The target is a 2OG-Fe(II) oxygenase from Pseudomonadota: MPLSPRPGRGSSLEGGADQRLFEHIARELEDKGYCLYTGGLSDQLDYILAGQLPEFPARDFRPARIGREKTRQKNTSIRRDEISWITGERPAGRAWLDWADELRLYLNCRLFLGLTSFESHYARYGEGDFYRRHLDAFPGEANRVLSLVAYLNHDWAPGDGGEIILYPDAAAPVATAPAFGTLAIFLAEEMPHEVLPCRTERLSIAGWFRVRPLETPLL

The starting design is a 94-residue minibinder: ASKEEVERLKALAADKRVRFKRSIKLFKRHLAHYIALLKELDRLVDEGAPDEEIEEAIDAIGRYLWLLGGRYSKIIEEYKDYKRVREAYERAKA

Backbone model:
């Protein structure tokens, strides 16, 4: 994907429901370094996310804590979830990836972020599963710029646990339940966060907007 | 100025300082990529790479130059905001 905005994208900025959501996200990222959105999905995004569960790839999940790759943390006391990568082979996944690409283009134009790609997976937490406080972008892995999480859980009740907690540098922590209709997006390098233990199955989509990786550290 | 106003301005100045520092960090990230692309272009020329590859590298450098310009403007904007609030705070606490 090109790094600069495409000439035709200006017309999509003129008043659509997704355009208002994208601008809200951009302003929140500039102001706070995160956006925790509970203000109601656009009709398009609501439709896209509602379509995920009927096509949910239950058989494709693998434990996220498998230490077969050098770049993965092997400490199972840190995270306990299963993931399934979204490749666009299914209509629901394709629709999600296309929506995220529109957001990527908007944020590049509006914030000059230079985002080149987006990768995303479904995440499943079972009873008692959690993810300890962490950053999504580690030193030496500086190609993740933004984390994006969408939650798929209808009828999430108080006491089910599973909250995401964000730890902004200059403000009190903020938390939210993983309820359908909630989005979280934040700067991956500077927003520590965790997922508290859940009492029931917790489903989400996690994704990362990335830049081209550096071939050699310049420091 | 009242104690309440002084504390409000102090908090606002701290917030503007965080935003200003973030704008510098984002500029530095793009600068690192711009430098890496220049090194890649130099390598491609040394290796006698096809013109198509050299031209793609030149185009990428140009796109990052545009990104640097945009982030530089954000640095200026955030500095002006930070300076304005910081000066208001200093006046109020004097």
């Amino acid at each position: 994907m090109p790094l600069s905005p495409r000439p035709g994208r200006g017309s999509s900025l003129e008043g659509g429901a997704d355009q208002r959501l994208f601008e809200h996200i951009a302003r929140e990222l500039e102001d706070k370094g995160y956006c925790l959105y509970t203000g109601g999905l656009s009709d398009q995004l609501d439709y896209i996310l509602a379509g995920q569960l009927p096509e949910f790839p239950a058989r494709d999940f693998r434990p996220a804590r498998i230490g077969r790759e050098k770049t993965r943390q092997k400490n199972t006391s840190i995270r306990r979830d299963e993931i399934s990568w979204i490749t666009g082979e299914r209509p629901a996944g394709r629709a999600w990836l296309d929506w995220a690409d529109e957001l990527r283009l908007y944020l590049n134009c509006r914030l000059f972020l230079g985002l080149t790609s987006f990768e995303s997976h479904y995440a499943r937490y079972g009873e008692g599963d959690f993810y300890r406080r962490h950053l999504d972008a580690f030193p030496g892995e500086a190609n993740r710029v933004l984390s994006l999480v969408a939650y798929l859980n209808h009828d999430w009740a108080p006491g089910d646990g599973g909250e995401i907690i964000l730890y902004p540098d200059a403000a009190a922590p903020v938390a939210t339940a993983p309820a359908f209709g909630t989005l979280a997006i934040f700067l991956a390098e500077e927003m520590p966060h965790e997922v508290l233990p859940c009492r029931t199955e917790r489903l989400s989509i996690a994704g990362w907007f990335r830049v081209r990786p550096l071939e050699t550290p310049l420091l | 100025a009242s104690k309440e106003e002084v504390e409000r301005l102090k908090a606002l100045a701290a917030d503007k300082r965080v935003r200003f520092k973030r704008s510098i960090k984002l500029f530095k990230r793009h600068l690192a990529h711009y430098i890496a692309l220049l090194k890649e272009l130099d390598r491609l020329v040394d290796e006698g790479a096809p013109d198509e590859e050299i031209e793609e590298a030149i185009d990428a450098i140009g796109r990052y130059l545009w990104l640097l310009g945009g982030r530089y403007s954000k640095i200026i904007e955030e500095y002006k905001d930070y300076k304005r609030v910081r000066e208001a705070y200093e006046r109020a606490k004097a």

The site combines nonpolar and charged surfaces. The binder's first helix runs from target Glu30, Asp31 and Glu190, past Leu113, to the target's C-terminal loop around Arg212 and Leu214. Its second helix covers target Phe112 and also approaches Glu30. All structures here, like every gain, loss and neutral result, are estimated by computation rather than measured. Each variant is made from, and compared with, the best design so far, called the baseline.

The change p.Arg19Tyr, in the first helix, is predicted to destabilize the complex. Binder Arg19 rests against target Asp31 and forms a salt bridge with it, whereas the tyrosine variant cannot be placed reliably. Loss of the charge pair is a likely cause.

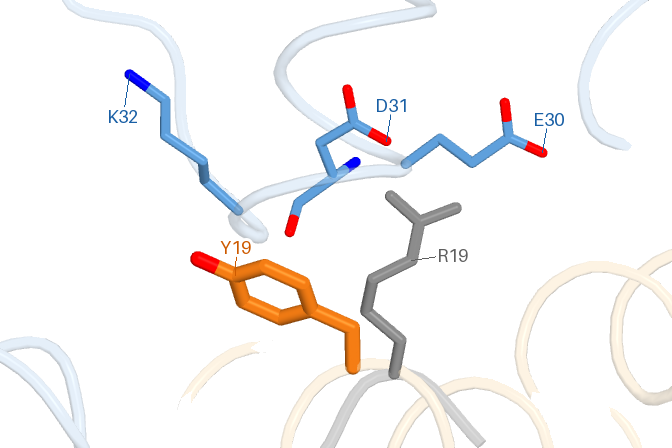
The p.Arg19Tyr change, with the old side chain in gray, the new one in orange, and target Glu30, Asp31 and Lys32 in blue. These views use one predicted model apiece and draw its polar contacts as dashes; the description keeps to bonds found in a majority of the models.

With p.Arg22Asn, one turn along, predicted binding is much weaker. Binder Arg22 pairs with target Glu190, hydrogen-bonds to the Glu30 backbone and lies against Lys32 and Leu187. The variant has no dependable binding geometry, probably because asparagine offers neither the reach nor the charge.

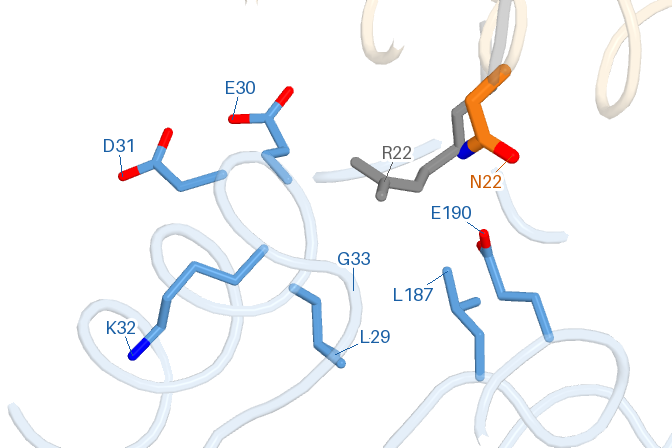
The p.Arg22Asn variant laid onto the baseline pose, near target Glu30, Lys32, Leu187 and Glu190.

The pair p.Ala36Phe/p.Tyr64Val leaves predicted binding about the same. Binder Ala36 only grazes target Leu214 and Leu218, while phenylalanine settles against Leu214 and Glu215. In the second helix, valine gives up the tyrosine's faint contact with target Gly114 and Val211. Binder Arg22 and His33 also lose hydrogen bonds to the target backbone, so gains and losses may cancel. Neither change is kept.

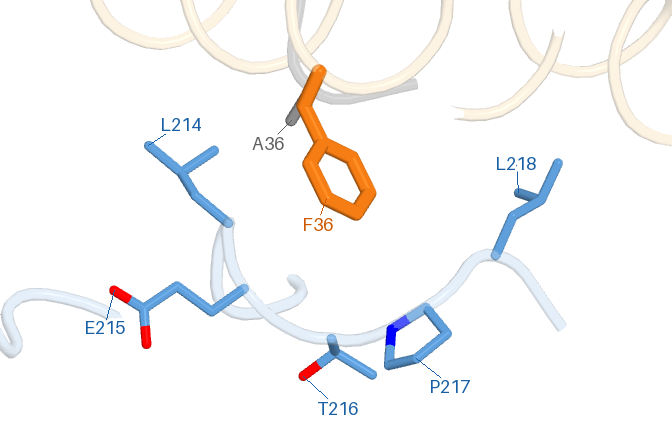
The p.Ala36Phe change beside target Leu214 through Leu218.

The p.His33Phe variant is expected to be a much weaker binder. In the first helix, His33 contacts target Val211, Arg212 and Leu214 and hydrogen-bonds to the Arg212 backbone. With phenylalanine, the binder's placement becomes uncertain. A ring alone is apparently insufficient, which points to a role for histidine's polar nitrogens or smaller size.

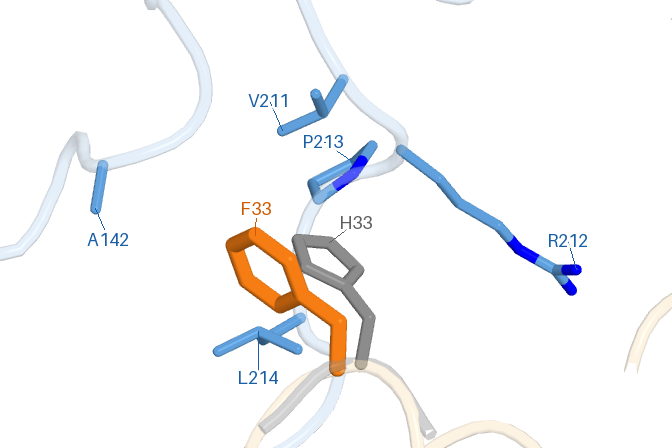
The p.His33Phe variant laid onto the baseline pose, near target Val211, Arg212 and Leu214.

In the second helix, p.Glu78His is predicted to stabilize the complex greatly. Binder Glu78 holds a negative charge near target Glu30; histidine instead rests against that residue and hydrogen-bonds to it. Turning repulsion into attraction plausibly outweighs the packing lost at binder Arg29, His33 and Ile35. This variant becomes the baseline.

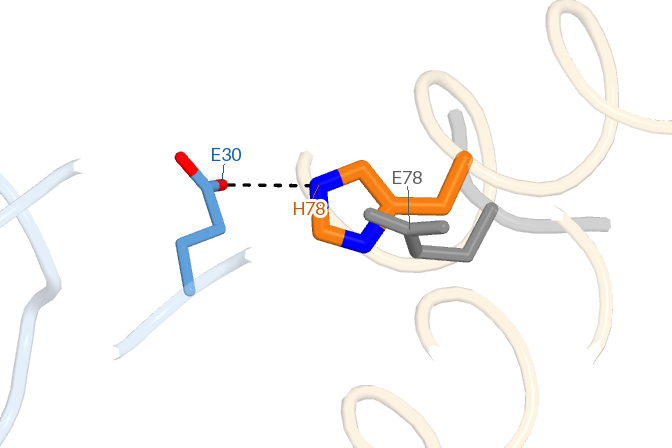
The p.Glu78His change beside target Glu30.

Predicted binding holds steady with p.His30Tyr/p.Arg71Leu. At binder position 30, the hydrogen bond moves from the backbone of target Phe112 to that of Leu113, and tyrosine also reaches Val211. At binder position 71, leucine stays against target Phe112 but loses arginine's hydrogen bond to the Leu111 backbone. The two effects cannot be separated, and the baseline stands.

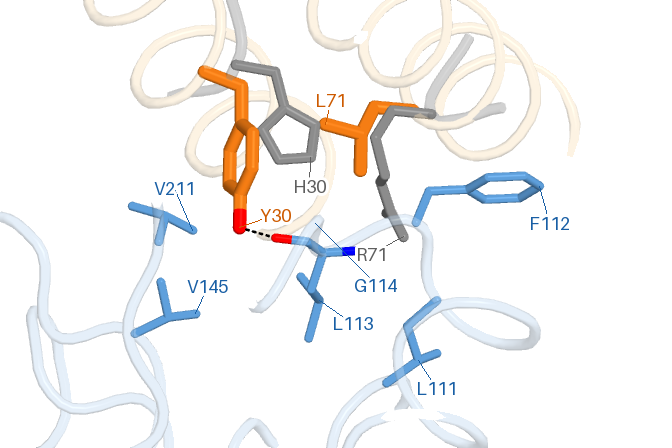
The p.His30Tyr/p.Arg71Leu changes around target Leu111, Phe112, Leu113 and Val211.

The change p.Ala36Trp is expected neither to help nor to hurt, and is not retained. Tryptophan spreads over target Glu215, Thr216 and Pro217, where alanine hardly reaches the loop, while binder Arg22 loses a hydrogen bond to the backbone of target Lys32. As in the phenylalanine variant, more contact here brings no net predicted benefit.

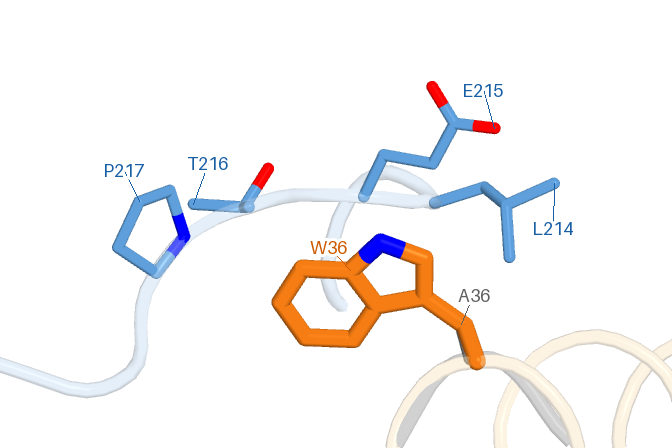
The p.Ala36Trp change near target Leu214 through Pro217, with the old binder laid onto the new pose.

Together, p.Arg29Tyr/p.Lys39Trp are predicted to destabilize the complex severely. In the baseline's first helix, Arg29 forms a salt bridge with target Glu189 and a hydrogen bond to the Ala142 backbone, while binder Lys39 has no consistent partner. The variant yields no trustworthy pose. Losing the arginine is the likelier cause, although neither change is tested alone.

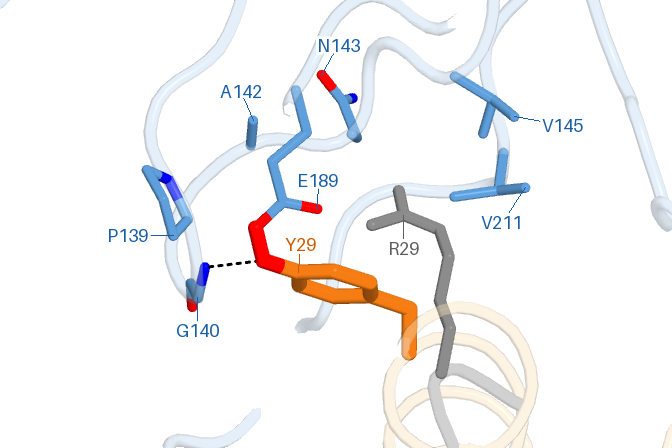
The p.Arg29Tyr change near target Ala142, Val145 and Glu189.

Predicted binding is stronger with p.Arg71Val, which joins the baseline. The local contacts do not explain this: valine loses the hydrogen bond to the backbone of target Leu111 and only brushes Phe112. Elsewhere, binder Lys25 gains a salt bridge to target Glu189 and binder His33 regains packing against target Arg212, though other contacts lapse. The benefit may therefore be indirect.

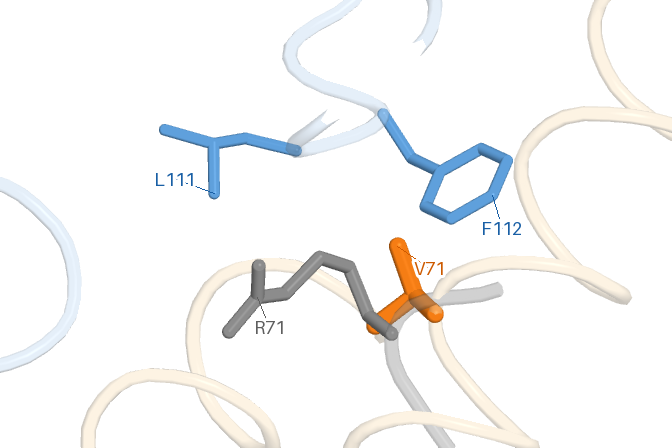
The p.Arg71Val change beside target Leu111 and Phe112.

In the first helix, p.Leu26Lys is expected to hurt considerably. Binder Leu26 makes a nonpolar contact with target Leu113. The lysine variant adopts a different pose, in which it pairs with target Asp46 and hydrogen-bonds to the Leu41 backbone. The shift suggests that the original hydrophobic patch accommodates a charge poorly.

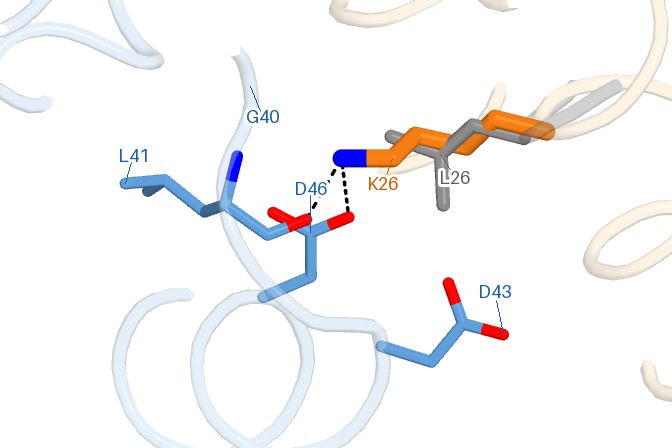
The p.Leu26Lys change near target Leu41 and Asp46, with the old binder laid onto the new pose.

The variant p.Ala57Val/p.Arg63Tyr, altered twice in the second helix, is expected to be a stronger binder. Binder Arg63 lies near the similarly charged target Arg212, whereas tyrosine leans on target Ser4. Valine at binder position 57 loses alanine's contact with target Leu218. Relief of repulsion is a reasonable explanation, but credit belongs to the pair, and both changes are carried forward.

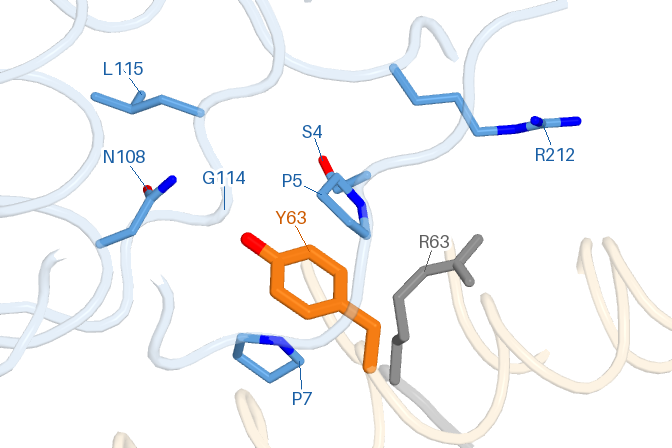
The p.Arg63Tyr change near target Ser4 and Arg212.

With p.Ala32Leu/p.Leu67Ser, predicted binding is weaker. Binder position 32 touches target Leu214 with either side chain. Binder Leu67 covers target Phe112 and Gly114, but serine retains only Phe112, and binder His30 loses its packing against target Leu113. Thinner nonpolar cover of this loop may be responsible, though the larger residue at 32 could contribute.

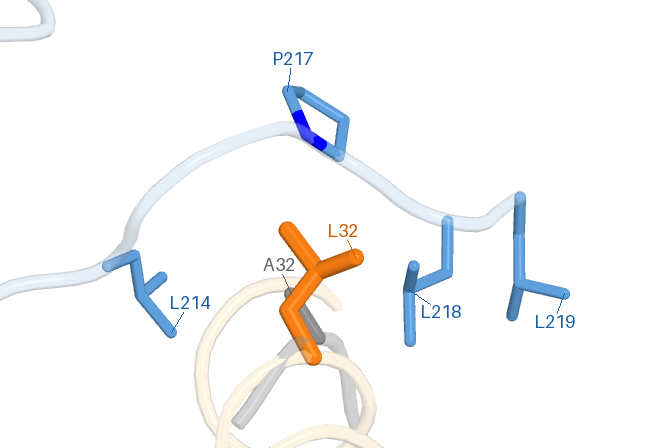
The p.Ala32Leu change near target Leu214, Pro217 and Leu218.

The combination p.Ala60Thr/p.Tyr63Gln has little effect on predicted binding and is set aside. Threonine just reaches target Arg212, where alanine has no regular contact, and glutamine lies against target Leu3 in place of Ser4. This fits the idea that removing the positive charge at binder position 63 matters more than supplying a ring.

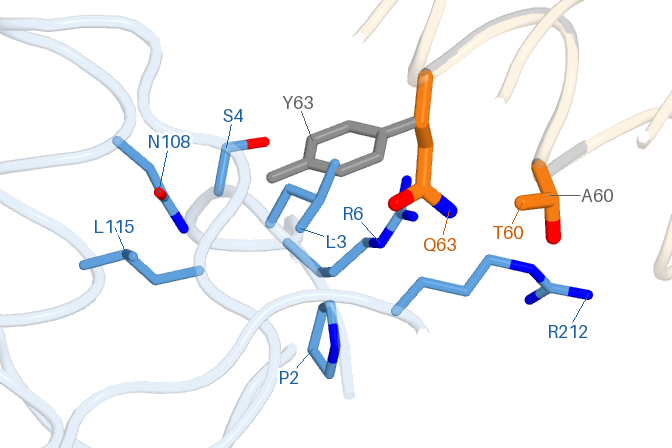
The p.Ala60Thr/p.Tyr63Gln changes near target Leu3, Ser4 and Arg212.

For p.Lys25Arg, the complex is predicted to be about as stable as before. In the first helix, Lys25 bridges target Glu189 and Glu190, while arginine pairs only with Glu190. Either positive side chain seems to suit this acidic patch, and lysine stays.

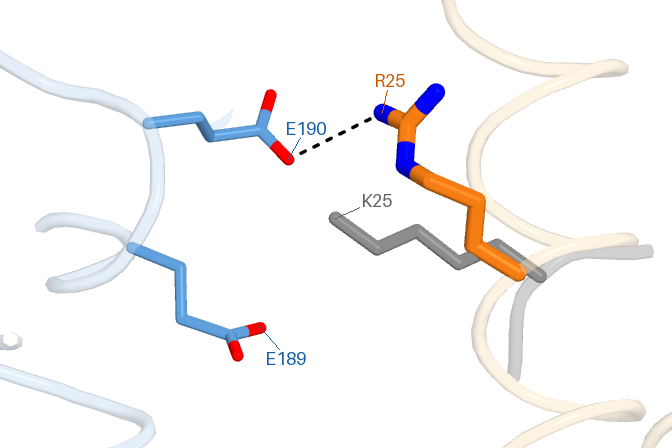
The p.Lys25Arg change beside target Glu189 and Glu190.

The change p.Asp59Pro is expected to be neutral and is not adopted. In the second helix, Asp59 skims target Arg6, and proline makes no lasting contact, so little is lost at the interface. Proline often disrupts helices, however, and this tolerance should not be generalized.

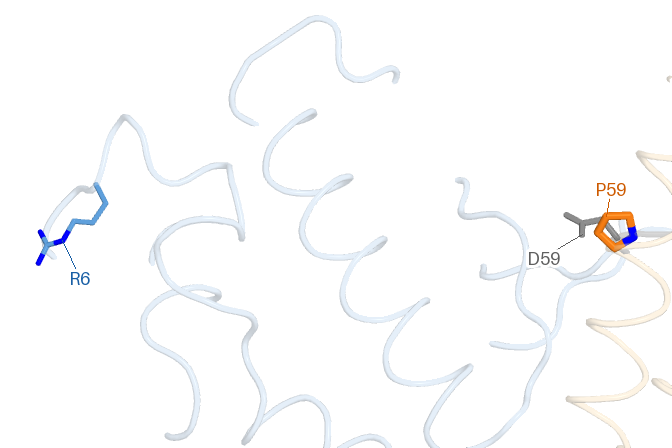
The p.Asp59Pro change beside target Arg6.

The best design overall carries p.Ala57Val/p.Arg63Tyr/p.Arg71Val/p.Glu78His, with a confidently modelled interface and much stronger predicted binding than the start: ASKEEVERLKALAADKRVRFKRSIKLFKRHLAHYIALLKELDRLVDEGAPDEEIEEVIDAIGYYLWLLGGVYSKIIEHYKDYKRVREAYERAKA

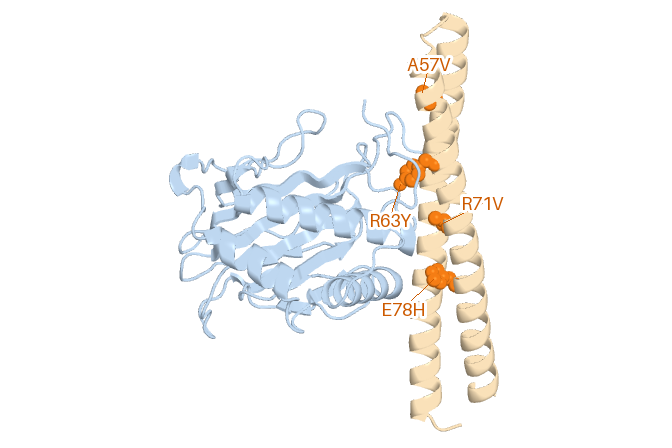
The final complex, with the target in pale blue, the binder in pale orange and side chains that differ from the start as orange spheres.

Against this target, the predictions favor a first helix that meets acidic residues with long, positive side chains: binder Arg19 at target Asp31, and binder Arg22, Arg29 and lysine or arginine at 25 around target Glu189 and Glu190. They also favor nonpolar binder Leu26 against target Leu113, and binder His33 hydrogen-bonded to the backbone of target Arg212. Binder His30 makes a similar bond at target Phe112, though it appears more replaceable.

On the second helix, the preferred design covers target Phe112 with hydrophobic Trp66 and Leu67, with a small valine nearby at 71. Binder Lys74 and His78 engage target Glu30, and binder position 63 is uncharged. Extra bulk at binder position 36 shows no predicted advantage. The predictions argue against an acid at 78, a lysine at 26, a phenylalanine at 33 and removal of the first helix's salt-bridging arginines, and, less certainly, against a positive charge at 63 or a small polar residue at 67.